# Nanobody substitutions against NADH dehydrogenase 1 alpha subcomplex subunit 2

The binder covers a surface where a helix lies beside a β-sheet, with nonpolar side chains set among charged ones. This surface belongs to NADH dehydrogenase [ubiquinone] 1 alpha subcomplex subunit 2 from Ecdysozoa, and the binder is a 122-residue nanobody. All structures and binding outcomes here are computed, and none has been tested by experiment.

Target sequence: MATVKFGKHLKELRILLCQTSKSSQGVRDFIEQQYVPLKKNNPRFPVLIRECSSIEPKLYARYEYGVERCMPLSNLKSEEILGRVQELASQK

Starting nanobody: ELQLVESGGGLVQAGGSLTVSCAASGRTSSIYLMAWSRQAPGKERELVAGILAGRLKFYADTVKGRFTISRDNAKNTLYLQMNSLKPEDTAMYYCAAEVELSPDSFRGYEYWGQGTQVTVSG

The two are predicted to dock like this:
Amino acid sequence: MATVKFGKHLKELRILLCQTSKSSQGVRDFIEQQYVPLKKNNPRFPVLIRECSSIEPKLYARYEYGVERCMPLSNLKSEEILGRVQELASQK
Amino acid sequence: ELQLVESGGGLVQAGGSLTVSCAASGRTSSIYLMAWSRQAPGKERELVAGILAGRLKFYADTVKGRFTISRDNAKNTLYLQMNSLKPEDTAMYYCAAEVELSPDSFRGYEYWGQGTQVTVSG
């Protein structure tokens, strides 16, 4: 399992997904496979998950000074989603 | 306001089984995530299993295949069925729930129960 270490600039991650859609399947797989290791390596870091009907999945990152970034997650596999989380976690 | 009350802990022999329960009461309609965490003496609290919207389940690698999480949405009760228990599973088991405070911000507020002790001898 890949190790993700969040820097001090990242304040929270938010993950949006659909409960049933094919385009969110990778996000559901990511939660099943990677959420626990992610929280174990970052125990006090907020990783918020929201299920919404009929939405395309997205990853939001909030940083210091109110800066926010958003990445689409549609049709990505679990490992690709982990890569997006690692990319946002390494932002300077 | 949401309240969480755990029950069902106890002493069990290694290899045995035990089910712990968590009853949720109050503002239960805004719960997105319910989970079990555990804390052994001198260790950090660790996430054991969770259930999202009553469907999607996830488990720590150390308990996969042995523990089963489930939720009765009508009773607002979370269960953790623990089979093949090991001395390493000895811990205070806490129920947690994440609720939505605002649809626009996705900010969660975490509620915790007081815990139920599980002790595995042998």

Numbering is sequential along each chain and follows no antibody scheme. In the starting model, binder framework residue L47 and CDR2 residues L56 and F58 lie against the target helix, while L52 rests on the neighboring strand. In CDR3, E100 and R107 form salt bridges and F106 lies on the sheet. Each round modifies the current lead, the best design so far, which is initially this nanobody.

## Round 1: L52N

L52N is predicted to weaken binding. The original CDR2 leucine sits against target I49 and E51, whereas the asparagine variant cannot be placed reliably on the target. Asparagine is similar in size but polar, so it is probably a poorer partner for I49.

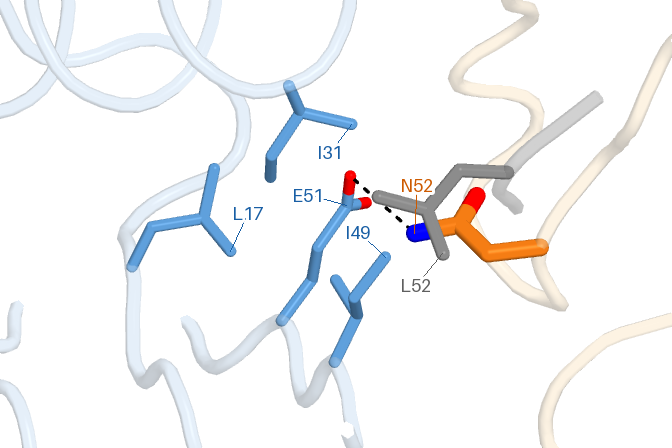
L52N near target L17, I31, I49 and E51, with the old side chain in gray, the new one in orange and target residues in blue. Here and below, any dashes link polar atoms that lie close in one sampled model; the text goes by what most predictions agree on, which may be fewer bonds.

## Round 2: S105W

The calculation disfavors S105W. This CDR3 serine only grazes target R14, and the tryptophan variant has no dependable binding geometry. The large indole ring may be hard to accommodate, although the contacts do not establish a cause.

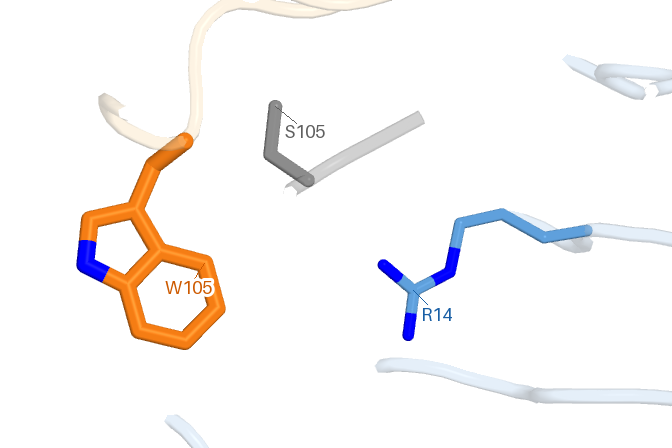
S105W beside target R14, with the variant overlaid on the earlier design's pose.

## Round 3: L52R+A53L+F58I+R107K

L52R+A53L+F58I+R107K gives a large predicted loss. In the current lead, L52 meets target I49 and E51, A53 brushes Q19 and E51, F58 covers helix residues I31, E32, Y35 and V36, and R107 pairs with E12. The variant's placement is uncertain. Adding charge at binder position 52 and removing the ring at 58 could both disturb packing, but their effects are not separated here.

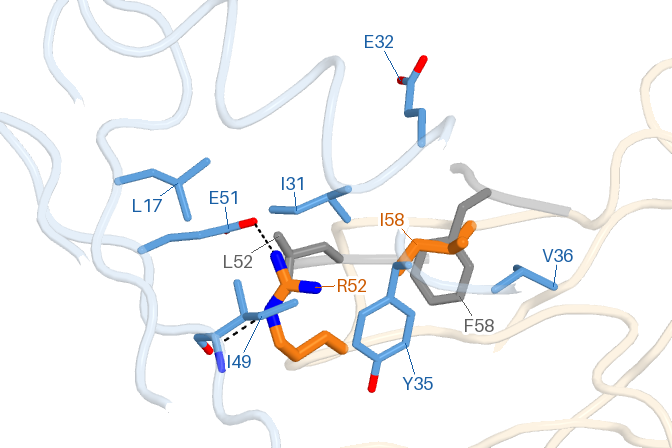
L52R and F58I with target L17, I31, E32, Y35, V36, I49 and E51.

## Round 4: Y59V

The Y59V variant is expected to be a weaker binder. Y59, in CDR2, makes only marginal contact with target V36, and no reliable complex emerges with valine. So small a contact does not explain the loss; the tyrosine may instead support the nanobody's own structure.

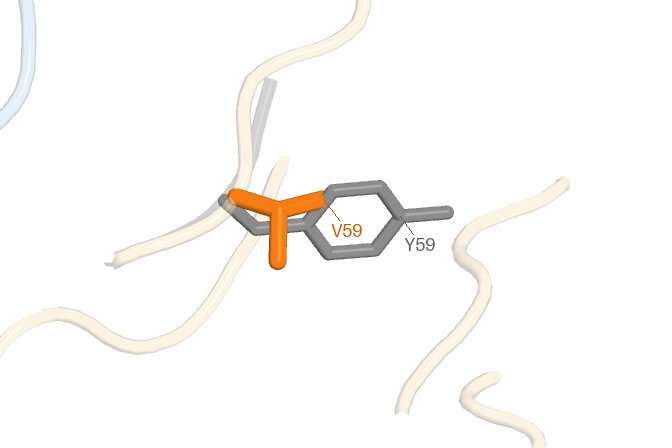
Y59V, with no target residue near enough to be drawn.

## Round 5: Y32N+A53L+F106Y+R107K

Y32N+A53L+F106Y+R107K is predicted to impair binding. Binder Y32 and A53 hardly reach the target, but F106 lies against target R14, L16 and R50, and R107 forms a salt bridge with E12. The new contacts cannot be assigned with confidence, and the loss cannot be traced to one substitution.

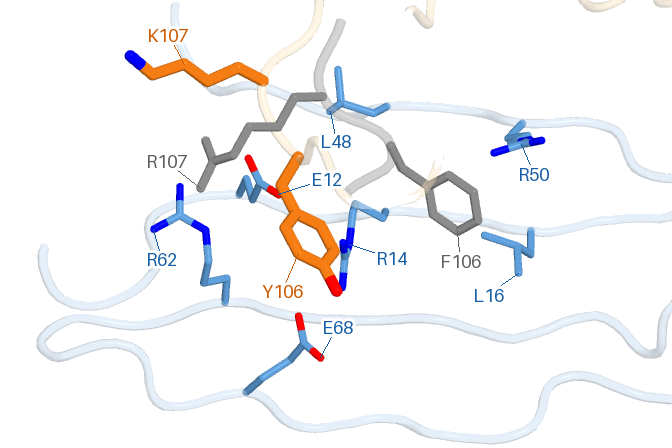
F106Y and R107K overlaid on the earlier pose, near target E12, R14, L16, R50 and R62.

## Round 6: A53T+L56G+F58L+G108P

A predicted loss follows A53T+L56G+F58L+G108P. Binder A53 and G108 are peripheral, whereas L56 rests on target R28, I31 and E32, and F58 continues along the same helix. Glycine and leucine offer less surface to cover that helix, and proline may constrain CDR3. These remain inferences, since the variant has no well-defined pose.

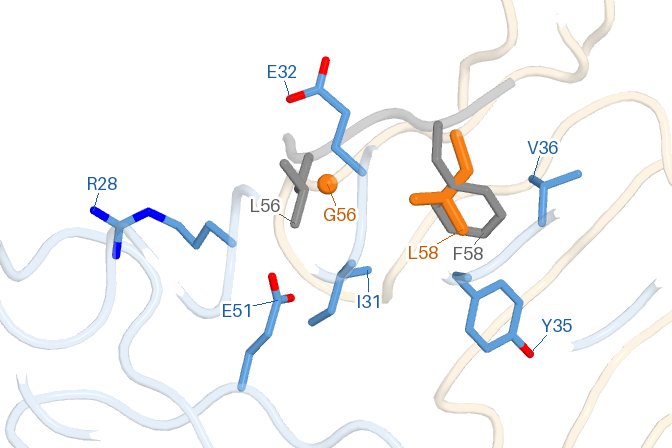
F58L and L56G with target R28, I31, E32, Y35, V36 and E51.

## Round 7: L52E

L52E is strongly disfavored by the calculation. Leucine's packing against target I49 and E51 gives way to an unresolved interface. Glutamate would put a negative charge beside both a nonpolar side chain and another acid, a plausible double penalty.

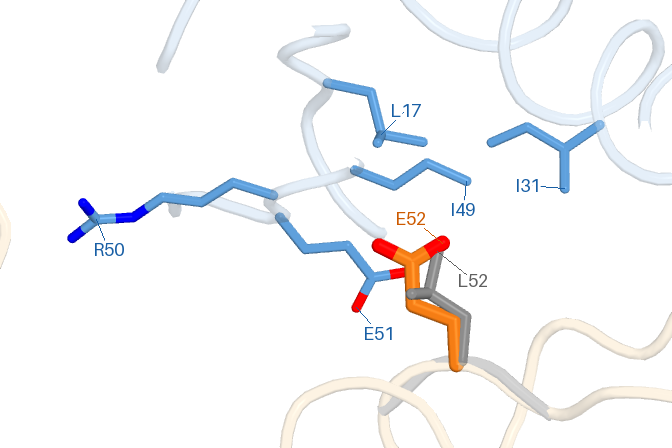
L52E overlaid on the earlier pose, near target L17, I31, I49, R50 and E51.

## Round 8: L52R

L52R is predicted to weaken binding greatly. Arginine could in principle pair with target E51, yet no trustworthy arrangement replaces the leucine's contacts with I49 and E51. Because asparagine and both charges all lose, the likely requirement at binder position 52 is nonpolar packing.

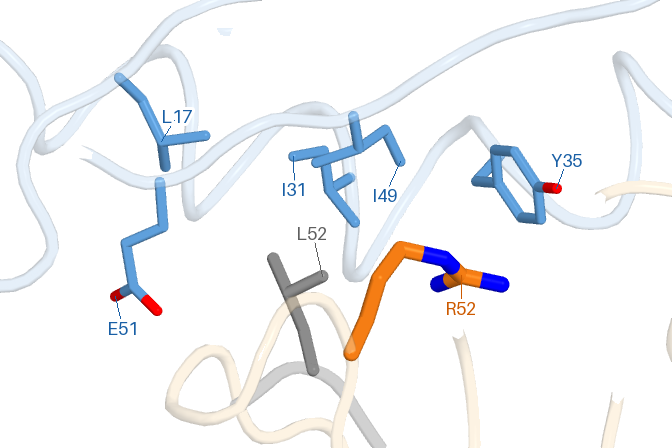
L52R with target L17, I31, Y35, I49 and E51.

## Round 9: F58Y

F58Y produces a large predicted loss. The phenylalanine lies across target I31, E32, Y35 and V36, while the tyrosine variant cannot be positioned with confidence. The only addition is a hydroxyl group, which suggests that this site lacks either room or a hydrogen-bond partner for it.

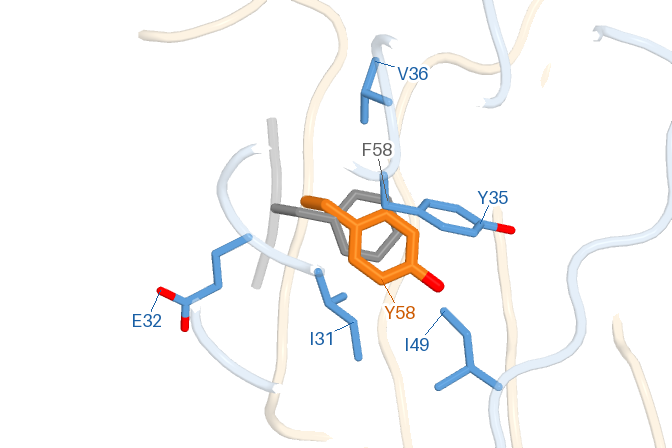
F58Y with target I31, E32, Y35, V36 and I49.

## Round 10: Y32W+L33E+P103R+G108V

With Y32W+L33E+P103R+G108V, the nanobody is expected to be a much weaker binder. The original residues make only glancing contacts, with target I49, Y35, R50 and L48 respectively, and the variant's contacts are undetermined. Added bulk and charge may disturb CDR1 and CDR3, but no single cause is isolated. The starting design remains the current lead.

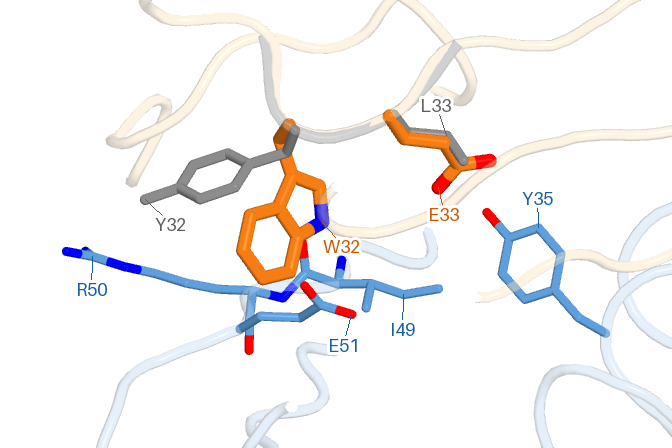
Y32W and L33E overlaid on the earlier pose, near target Y35, I49, R50 and E51.

## Round 11: Y32G

Y32G is predicted to strengthen binding greatly, and the variant becomes the current lead. The CDR1 tyrosine only skims target I49, and glycine makes no persistent target contact.

The gains appear elsewhere: the backbones of binder A53 and G54 now hydrogen-bond to target E51, and binder E98 packs against target L48. Removing the side chain, or freeing the backbone, may let the neighboring loops settle onto the strand.

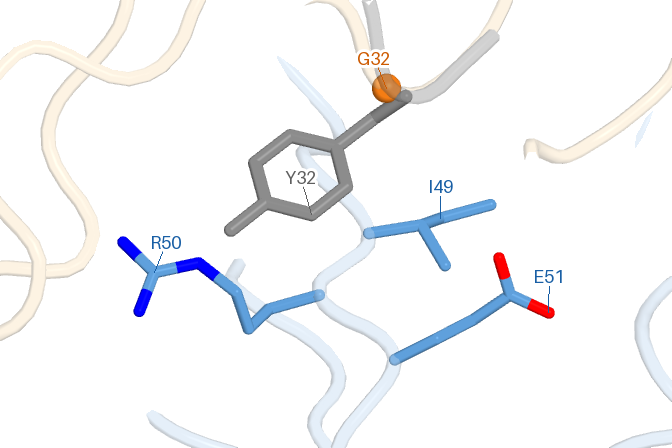
Y32G with target I49, R50 and E51.

## Round 12: L52F+A53D+G54L+S105G

L52F+A53D+G54L+S105G leaves predicted binding essentially unchanged and is not carried forward. F52 keeps target I49 and reaches I31 in place of E51. L54 retains the backbone hydrogen bond to E51 and adds packing against Q19 and E51, while the backbones of binder R55 and L56 also bond to E51.

Against this, D53 exchanges a backbone hydrogen bond for a like charge near target E51. Binder F58 loses contact with I31 and E32, and binder E98 with L48. Position 105 has no lasting contact before or after. The gains and losses appear to cancel.

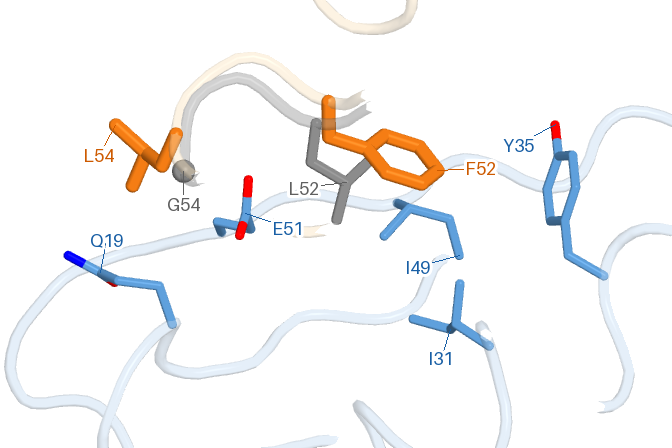
L52F and G54L with target Q19, I31, Y35, I49 and E51.

## Round 13: L56W+Y59K+S102I+F106V

The calculation strongly disfavors L56W+Y59K+S102I+F106V. In the current lead, L56 fits against target R28, I31 and E32, and Y59 grazes V36. Binder S102 and F106 both engage target R50, through a backbone hydrogen bond and packing respectively. Crowding at the helix or reduced coverage of the sheet could contribute, but the modelled complex is too uncertain to tell.

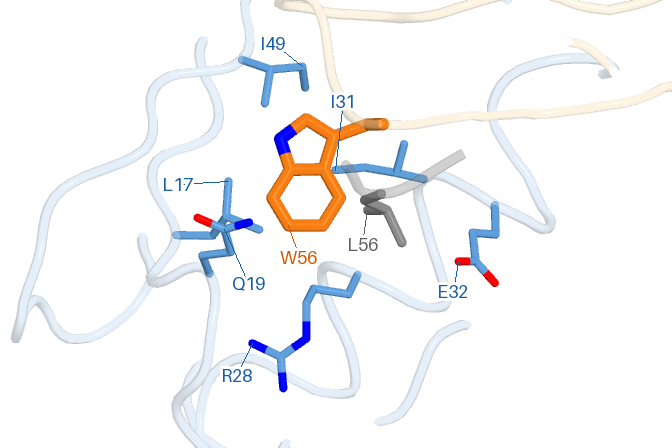
L56W with target L17, Q19, R28, I31, E32 and I49.

## Round 14: L52N

L52N, now in the Y32G background, is predicted to impair binding severely. Asparagine forms a hydrogen bond to target E51 in place of leucine's packing against I49 and E51. Binder A53 also loses its backbone bond to E51, and F58 its contact with target V36. The new polar bond apparently cannot replace the nonpolar contact that helps seat CDR2.

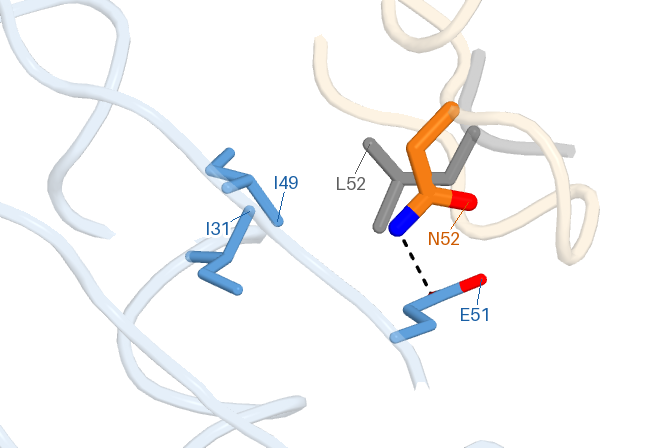
L52N with target I31, I49 and E51.

## Round 15: R107K

R107K yields a predicted gain and joins Y32G in the current lead. The arginine forms a salt bridge with target E12 but also lies near the positively charged target R62. Lysine does neither and only brushes R50, while binder E98 loses its packing against L48.

Relief of repulsion may outweigh the lost salt bridge. The same substitution belongs to the disfavored combinations of rounds 3 and 5, so a combined result in one background is a poor guide to an individual change in another.

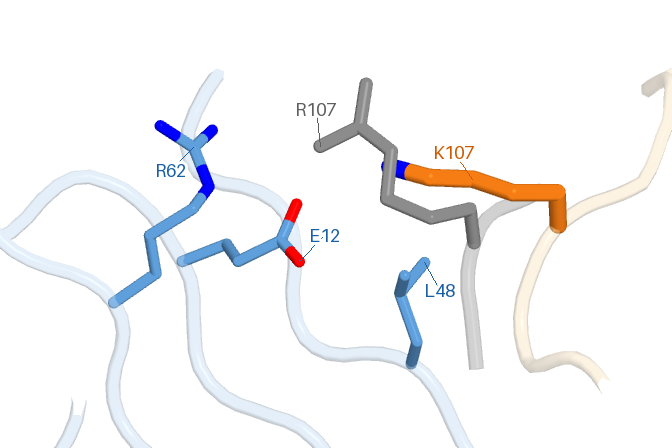
R107K with target E12, L48 and R62.

## Round 16: L52N+G54N+Y59M+F106W

L52N+G54N+Y59M+F106W brings a large predicted loss. In the current lead, F106 spreads over target R14, I15, L16, L48, R50 and Y60. Binder L52 meets I49 and E51, the G54 backbone bonds to E51, and Y59 skims V36. The variant yields no credible pose. L52N, disfavored alone in two backgrounds, is the likeliest cause, although it is not isolated here.

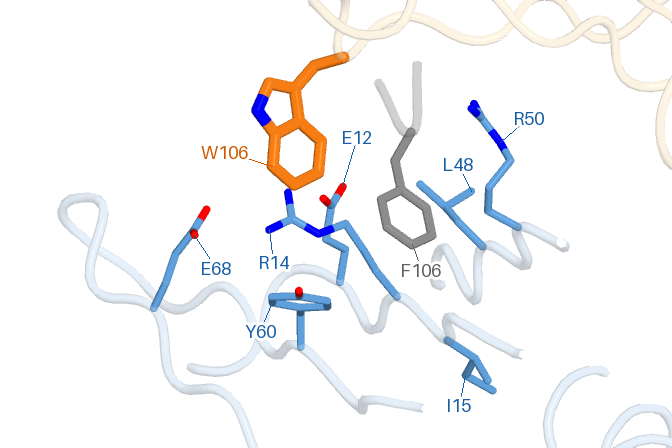
F106W overlaid on the earlier pose, near target E12, R14, I15, L48, R50, Y60 and E68.

## Round 17: A53P+G54S+E100V+F106W

A53P+G54S+E100V+F106W is predicted to improve binding, and all four substitutions enter the current lead. W106 keeps target R14, L48 and Y60, gives up I15, L16 and R50, and reaches E12, L13, A61, R62 and E68. It also hydrogen-bonds to E68, which a phenylalanine side chain cannot do. V100 still packs against target R50 but forfeits the salt bridge.

In CDR2, P53 loses the backbone bond to target E51, as expected for a residue without an amide hydrogen. S54 keeps its backbone bond, adds a side-chain bond to E51 and contacts Q19. Elsewhere, binder P103 gains a backbone bond to target R14 and packing against C52, while S105 loses a backbone bond to R50. The gain belongs to the set as a whole.

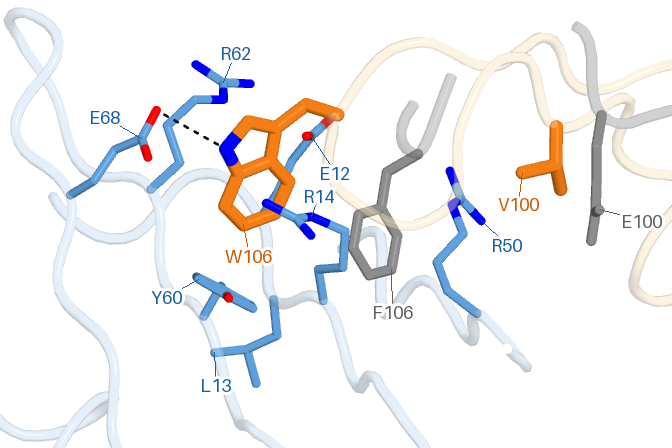
F106W and E100V with target E12, L13, R14, R50, Y60, R62 and E68.

## The final design and the target's preferences

The best design is Y32G+A53P+G54S+E100V+F106W+R107K. It is expected to be a much stronger binder than the starting nanobody, and its interface is modelled with confidence.

Final sequence: ELQLVESGGGLVQAGGSLTVSCAASGRTSSIGLMAWSRQAPGKERELVAGILPSRLKFYADTVKGRFTISRDNAKNTLYLQMNSLKPEDTAMYYCAAEVVLSPDSWKGYEYWGQGTQVTVSG

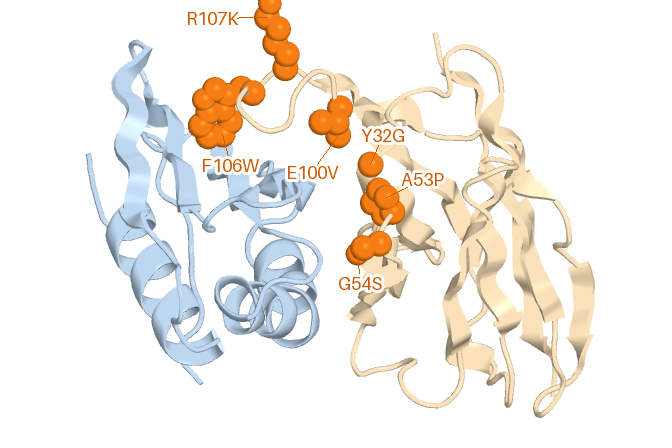
The final complex, with the target in pale blue, the binder in pale orange and side chains that differ from the start as orange spheres.

Along the helix and adjacent strand, the predictions favor nonpolar side chains. Binder L47, which is never varied, covers target Y35, V36 and K39; L56 covers R28 and I31; F58 spans I31, E32, Y35 and V36; and L52 rests on I49 and E51. Phenylalanine is strongly preferred to tyrosine at 58. Leucine suits position 52, where phenylalanine is also tolerated in one combination. Hydrogen bonds to target E51 come from the nearby binder S54.

On the sheet, the favored design places a broad aromatic side chain, W106, within hydrogen-bonding reach of target E68. Target R50 is held by a salt bridge from binder E98 and packing from V100 and P103, while the P103 and S105 backbones bond to target R14. Glycine at 32 and lysine at 107 are each favored individually despite making little direct contact.

The predictions argue against polar or charged residues at 52, an added hydroxyl at 58, valine at 59 and tryptophan at 105. More tentatively, they disfavor a positive charge held close to target R62.